The nanobody covers a patch on a helix-turn-helix domain from a Burkholderiaceae resolvase HTH domain-containing protein. The patch runs along one face of a helix, where small and hydrophobic side chains lie among charged ones, and continues over the end of another helix into a loop containing a tryptophan and a proline.

The target sequence is MGKRLSVEQWAEICRRYVDGREPAKLLAREFGVSASAIYKRSVRGNWPVPDGGSQLKGLDLNAQVERLERIVIRLEAGLSAGVSNGS

The starting nanobody is QVQLVESGGGVVQPGRSLRLSCAASGSTSSIYAMGWYRQAPGKQRELVASIDTKNGNTNYADSVKGRFTISRDNSKNTMYLQMNSLKPEDTAVYYCYAHVSTSYGDDDGDVKTYWGQGTQVTVSS

Here is the predicted structure of the unmutated complex.
């Protein structure tokens, strides 16, 4: 069963994932959640996605895809709430 | 809800300094961390610096360590980025962000990050 974390535990995951640049899989194991749960929270919470994740020199496709996905997610969030922040 | 307003950007010569400000308003008591990202044309957005609002711990990108200092004025809910010894490579749009916790349990709003609109910093002779 999925483990339910407190708001403070999610805030710690956010700081460590975003600001500390720790891998989501490591954090997931430590806190007893899936890496997918962390990724979903990062999208819905509009977290700054860590740079890195490029493992290929010369062509940074992974980074380009992540940038585009973040743009799409932000546009979708804006459409869901209206173009303004609260609609 | 948290609103963030950046200021202090501009055009400067290499070696000079700028100070960016980020003023937070709204539900600011729920802010547990703040920081700066920057994005240069054609490059990925990168973390520049962050500060934990409870214990004051800071984190810096390697490219700015020793030159940039992040700080916070608790009385004004304002975060600053002092940028010294600026280089052309520091040219970018600088975005303020804030990590906010909510008390709504496991729903989509439990932990959110708010962003400012960005302020341009250009370093060129």
């Amino acid at each position: 069963m999925g483990k339910r974390l407190s708001v403070e535990q999610w805030a710690e995951i956010c700081r460590r994932y975003v600001d500390g640049r720790e891998p989501a899989k490591l954090l997931a194991r430590e806190f007893g959640v899936s890496a997918s749960a962390i990724y979903k929270r990062s999208v819905r919470g509009n977290w700054p996605v860590p740079d890195g994740g490029s493992q290929l020199k010369g062509l940074d496709l992974n980074a380009q895809v992540e940038r585009l996905e973040r743009i799409v997610i932000r546009l979708e969030a804006g459409l869901s709430a209206g173009v303004s922040n609260g609609s | 809800q948290v609103q963030l307003v950046e200021s202090g950007g501009g055009v400067v010569q290499p070696g000079r300094s700028l100070r960016l400000s980020c003023a937070a308003s709204g539900s600011t008591s729920s802010i547990y961390a703040m920081g700066w990202y920057r994005q240069a044309p054609g490059k990925q957005r990168e973390l520049v610096a962050s500060i934990d609002t409870k214990n004051g711990n800071t984190n810096y990108a390697d490219s700015v360590k020793g030159r940039f200092t992040i700080s916070r004025d608790n009385s004004k809910n304002t975060m600053y980025l002092q940028m010294n010894s600026l280089k052309p490579e520091d040219t970018a749009v600088y975005y303020c962000y804030a990590h906010v916790s909510t008390s709504y349990g496991d729903d989509d709003g439990d932990v959110k990050t708010y962003w400012g609109q960005g302020t341009q910093v250009t370093v060129s002779s």

Residues are numbered sequentially along each chain, not by an antibody scheme. Nobody has measured binding here; every structure and outcome is a computed prediction.

At the start, the binder's CDR1 and CDR2 meet the target around Ala11, Arg15 and Asp19, while CDR3 reaches from that helix to the stretch between Gly45 and Pro48, helped by framework residues. Each mutant is compared with the parent sequence, meaning the best design so far.

Are Y32W, D52S and Y97K together likely to make the binder stickier toward the target? No, likely less sticky. In the parent, Tyr32 lies against the target's Ala11 and Arg15, Asp52 forms a salt bridge with Arg15, and Tyr97 hydrogen-bonds to Asp19 while resting on Pro48. The mutant cannot be placed reliably, and any of the substitutions might be responsible.

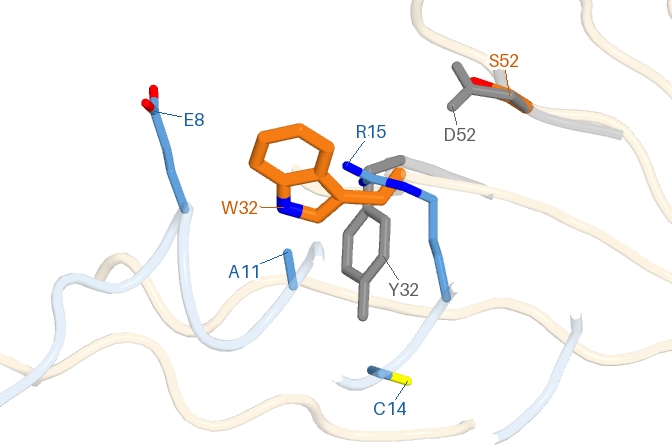
Y32W and D52S overlaid on the parent's pose near target Glu8, Ala11, Cys14 and Arg15, with old side chains gray, new ones orange and target residues blue. Only one of the repeated predictions is pictured each time, with dashes for its possible hydrogen bonds; a bond that most other predictions lack is treated as absent in the text.

What is the verdict on Y97K alone: tighter, looser or the same? Looser, by prediction, with no dependable binding geometry. A lysine in CDR3 might seem a good partner for the target's Asp19, but its flexible, charged chain probably cannot replace a ring that both covers Pro48 and presents a hydroxyl. This substitution could account for the previous result too.

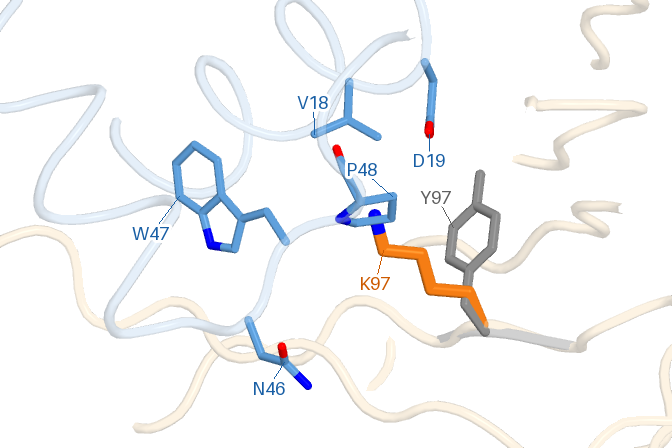
Y97K overlaid on the parent's pose, near target Asp19, Trp47 and Pro48.

Can we order H99D, D108Q and T113V without worrying about losing binding? No, binding likely drops, and the mutant's position is uncertain. In the parent's CDR3, His99 touches the target's Cys14, Val18 and Pro48 and hydrogen-bonds to Asp19; Thr113 pairs backbones with Gly45; Asp108 has no lasting partner. An aspartate at 99 could repel Asp19, though that substitution is not isolated.

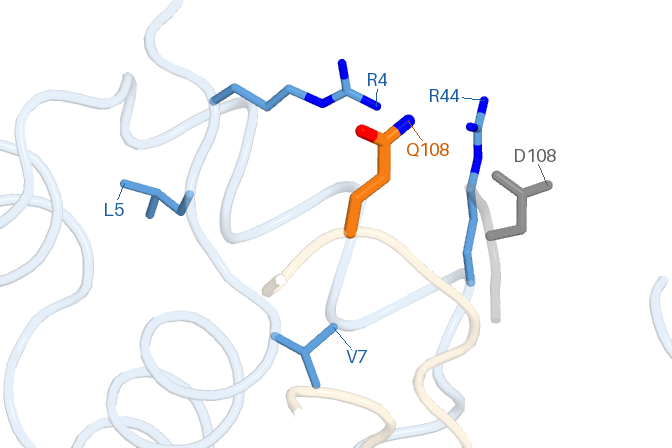
D108Q overlaid on the parent's pose, near target Arg4, Leu5, Val7 and Arg44.

How would you rate S50L, Y97I and S101Y: helpful, harmful or neutral? Harmful, the model says, and it finds no convincing arrangement. Leucine puts a greasy group where the binder's Ser50 meets the target's Asp19, isoleucine removes Tyr97's hydrogen bond to that carboxylate, and tyrosine adds bulk where Ser101 grazes Val7. Poorer surroundings for Asp19 are one plausible cause.

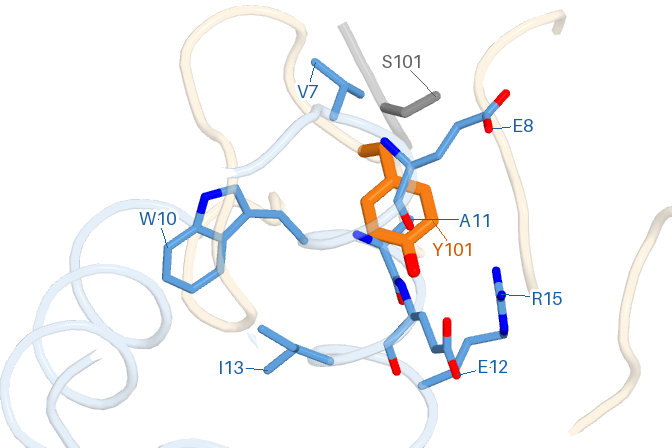
S101Y overlaid on the parent's pose, near target Val7, Glu8, Trp10 and Ala11.

Weaker or stronger: the binder with Y32W and N57S? Neither, as computed, so the parent stays. The new CDR1 tryptophan keeps the target's Ala11 but trades Arg15 for Val7 and Glu8. Binder position 57 makes no regular contact either way, and framework Trp115 loses its hydrogen bond to the backbone of target Asn46. Gains and losses may simply cancel.

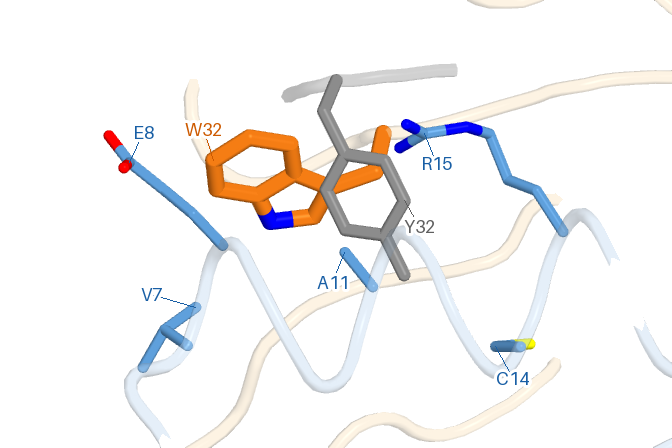
Y32W near target Val7, Glu8, Ala11, Cys14 and Arg15.

Compared with the parent sequence, does the mutant with Y32L, S101N and D106E bind better? No, predicted binding declines, and no clear pose emerges. The binder's Ser101 and Asp106 contribute little contact, so losing the ring that covers the target's Ala11 and Arg15 is a reasonable suspect, though an unproven one.

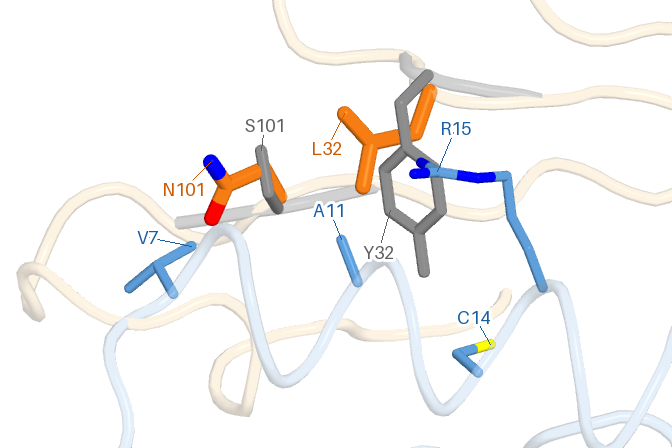
Y32L and S101N overlaid on the parent's pose, near target Val7, Ala11, Cys14 and Arg15.

Are Y32F and D52Y likely to make the binder stickier? Yes, likely stickier, and this mutant becomes the parent sequence. Phe32 sits against the target's Ala11 and Cys14, leaving Arg15, while Tyr52 lies against Arg15 in place of the salt bridge. Aromatic rings often suit arginine's flat guanidinium group. The binder also shifts, and its Gly109 gains backbone hydrogen bonds to target Leu5 and Trp10. Neither substitution can take sole credit, but the salt bridge appears dispensable.

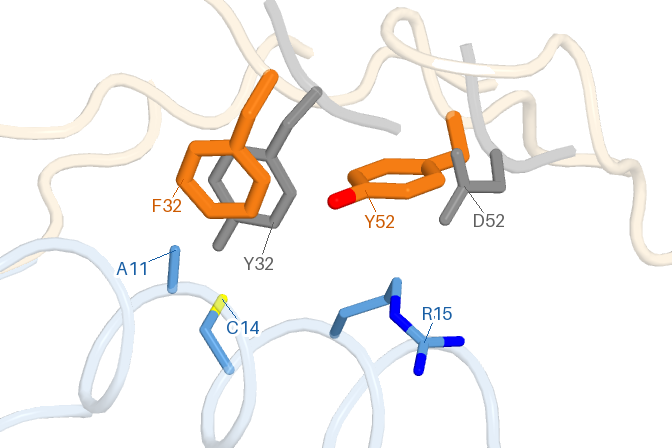
Y32F and D52Y beside target Ala11, Cys14 and Arg15.

Tighter, looser or the same with Y97G and G109T? Much looser in the prediction, with no trustworthy placement. Glycine strips away the binder's Tyr97 contacts with target Asp19 and Pro48. Threonine adds a branched side chain where Gly109 brings its backbone close to target Leu5, Trp10 and Arg41. Either the hole or the crowding could be costly.

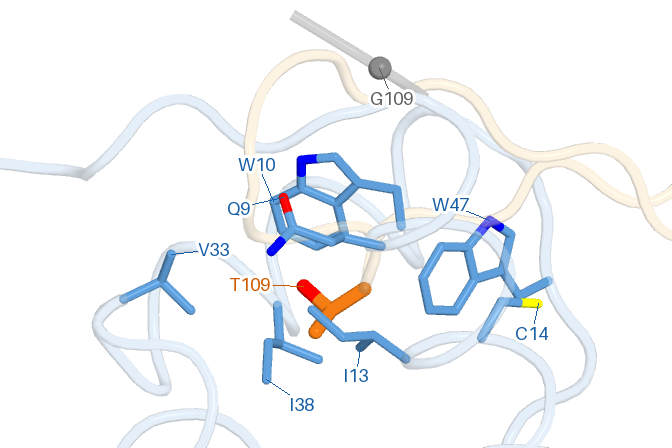
G109T overlaid on the parent's pose, near target Trp10, Ile13, Cys14 and Trp47.

Can we order F32W without worrying about losing binding? Yes, binding is expected to improve, and we carry it forward. The larger ring retains the target's Ala11 and Cys14 and also reaches Arg15, which probably explains the gain. The binder's Val111 now touches Ala11, and Tyr52 picks up a hydrogen bond to Asp19 as Tyr97 loses its own. Tryptophan brought no benefit in the earlier Y32W and N57S mutant, so its value seems to depend on its neighbours and the pose.

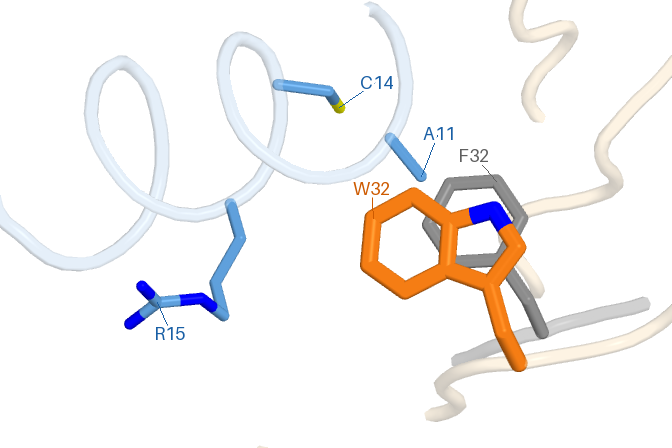
F32W beside target Ala11, Cys14 and Arg15.

Does Y52N help, hurt or make no difference? It is predicted to hurt badly, leaving the binder without a settled position. The parent's Tyr52 both lies against the target's Arg15 and hydrogen-bonds to Asp19. The shorter asparagine may be unable to do either job well, although no new contacts are available to confirm that.

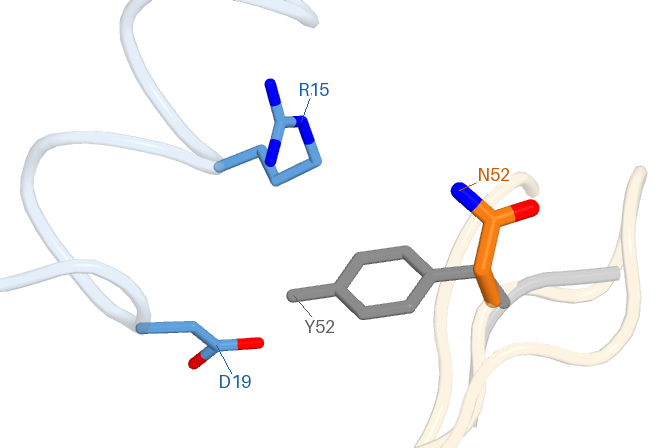
Y52N overlaid on the parent's pose, beside target Arg15 and Asp19.

Weaker or stronger with Y52S, N57S and S101I? Stronger, the model says, and this is the new parent sequence. Ser52 still touches the target's Arg15 but gives up the bond to Asp19, and Ser57 just brushes Arg15. Where Ser101 only skimmed the helix, Ile101 rests against Val7, Glu8 and Ala11, a sensible home for a hydrophobic side chain. The binder's Trp32 leaves Cys14, gains Glu8 and hydrogen-bonds to Glu12, while its Tyr104 and Asp108 lose target Arg44 and Arg4, respectively. The substitutions share the credit, but position 52 evidently needs no ring in this setting.

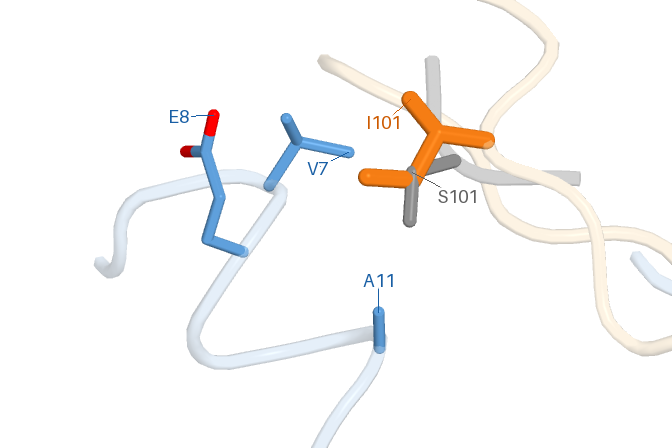
S101I beside target Val7, Glu8 and Ala11.

Does D107H improve on the parent sequence? No, predicted binding is on a par, and the substitution is not kept. The binder's Asp107 only grazes the target's Arg4, and histidine finds no consistent partner, so this part of CDR3 probably contributes little.

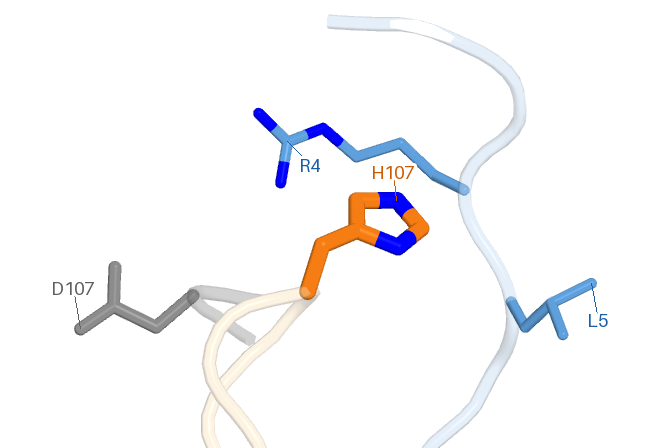
D107H near target Arg4 and Leu5, with the parent overlaid on the mutant's pose.

Are S52I, Y97F and T113E likely to make the binder stickier? No, likely far less sticky, and the complex cannot be modelled with confidence. In this parent Tyr97 again hydrogen-bonds to the target's Asp19, which phenylalanine cannot do. Glutamate brings a charge to where Thr113 meets target Pro48, and isoleucine adds bulk beside Arg15. Their effects cannot be separated.

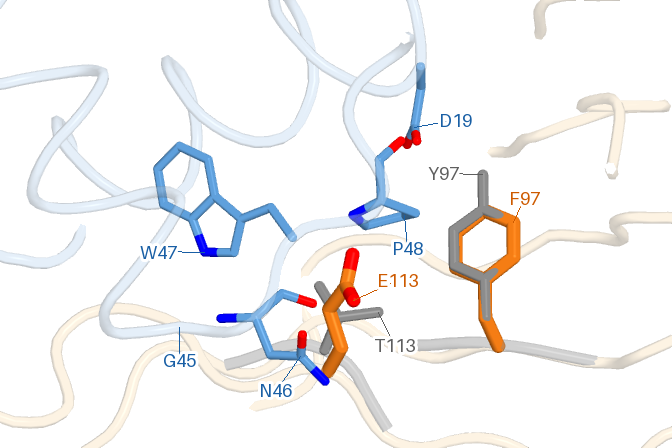
T113E and Y97F overlaid on the parent's pose, near target Asp19, Gly45 and Pro48.

What is the verdict on N59G, I101N and K112V? Much looser, by prediction, with no reliable pose. All alter contacting residues: the binder's Asn59 touches target Asp19, Ile101 covers Val7, Glu8 and Ala11, and Lys112 leans on Gly45. A polar amide at 101 plausibly suits that helix face poorly, but the other substitutions may matter as much.

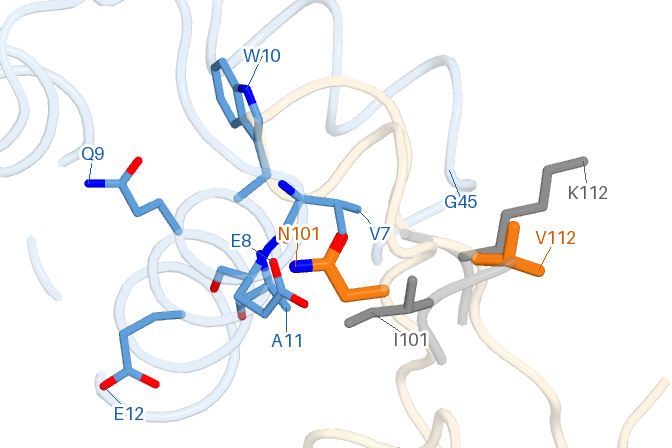
I101N and K112V overlaid on the parent's pose, near target Val7, Glu8, Ala11 and Gly45.

Can we safely order I101F and D108S? No, binding likely drops. Phe101 keeps the target's Val7 and Ala11 but loses Glu8, and Ser108 only skims Arg4 and Val7, where aspartate had no steady contact. The binder's Val111 gains packing with Trp47, but Tyr104 leaves Val7 and Gly109 loses its backbone hydrogen bond to Arg44. The pair may unsettle the fit of CDR3.

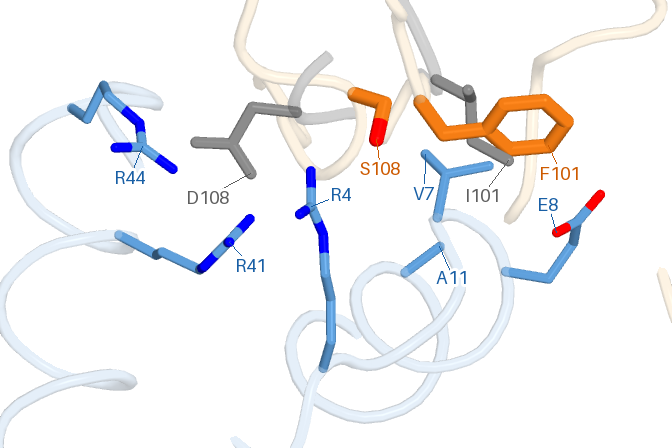
I101F and D108S near target Arg4, Val7, Glu8, Ala11 and Arg44.

Are D106S and T113S helpful, harmful or neutral? Very harmful, as computed. Position 106 loses only a glancing contact with the target's Arg4. Ser113 keeps the backbone bond to Gly45 but, lacking threonine's methyl, touches Trp47 instead of Pro48. The binder's Ser52 and Asp110 lose Arg15 and Arg44, respectively, while its Tyr97 gains Pro48 and its Gln44 gains Asp51. These modest rearrangements do not clearly explain so large a drop.

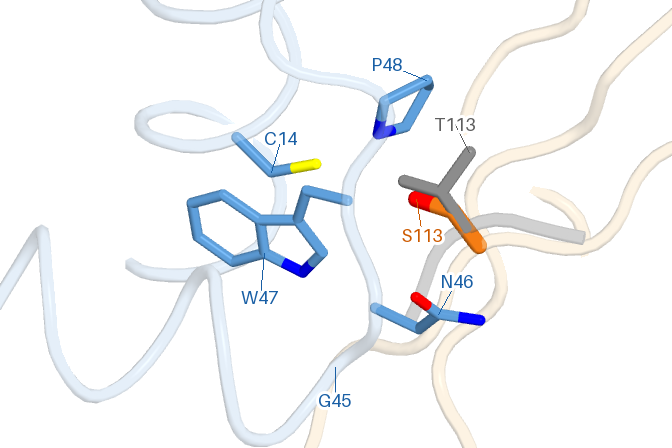
T113S near target Gly45, Trp47 and Pro48, with the parent overlaid on the mutant's pose.

Weaker or stronger with N59T and V111L? Far weaker in the model, and the placement is doubtful. The binder's Val111 nestles against target Trp10, Ala11 and Cys14, with its backbone hydrogen-bonded to Trp47. Leucine may be too long for that spot, though replacing Asn59 beside target Asp19 could also contribute.

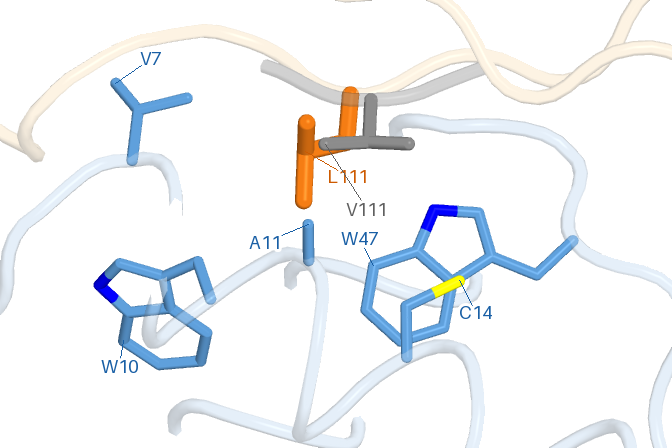
V111L near target Trp10, Ala11, Cys14 and Trp47.

Does the mutant with S52N and D108L bind better than the parent sequence? No, predicted binding declines sharply. Asn52 still touches the target's Arg15, and position 108 remains without a stable partner, but the binder shifts and its Asn59 loses Asp19. Asparagine at 52 has now fared badly in two settings, for reasons the contacts leave unclear.

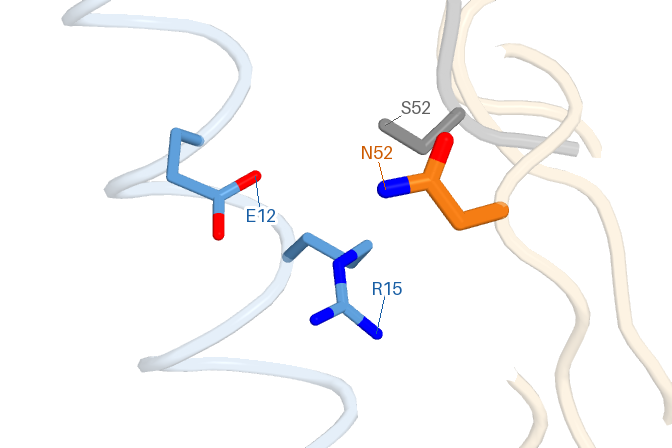
S52N beside target Glu12 and Arg15.

The best design is therefore the one produced by Y52S, N57S and S101I. It differs from the start by Y32W, D52S, N57S and S101I, and is predicted to bind far better, with a confidently modelled interface.

Its sequence is QVQLVESGGGVVQPGRSLRLSCAASGSTSSIWAMGWYRQAPGKQRELVASISTKNGSTNYADSVKGRFTISRDNSKNTMYLQMNSLKPEDTAVYYCYAHVITSYGDDDGDVKTYWGQGTQVTVSS

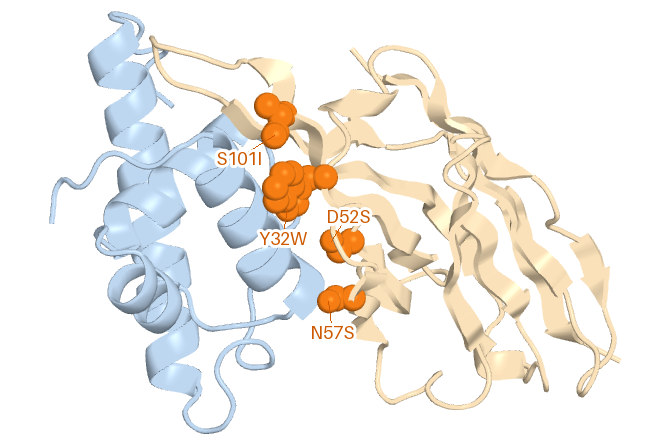
The final complex, with the target pale blue, the binder pale orange and the side chains that differ from the start as orange spheres.

So what does this target want? Along its helix, the predictions favor a large aromatic at binder position 32, where tryptophan spans Glu8 to Arg15 and hydrogen-bonds to Glu12, alongside isoleucine at 101 over Val7 and Ala11 and a compact valine at 111. Around the target's Asp19, they favor keeping the binder's hydrogen-bonding Tyr97 and His99, flanked by Ser50 and Asn59. Position 52 can meet Arg15 with serine or tyrosine, depending on context, and needs no salt bridge. Farther along, they favor keeping the binder's Gly109 for backbone bonds to Arg41 and Arg44, Asp110 for a salt bridge to Arg44, and Thr113 against Gly45 and Pro48, with framework Tyr37 and Trp115 also covering that proline.

The clearest substitutions to avoid are lysine at 97 and asparagine at 52, each unfavorable when tried alone. Extra bulk at 109 or 111, an acid at 99 and replacements for Thr113 also look risky, though that evidence comes only from combined substitutions.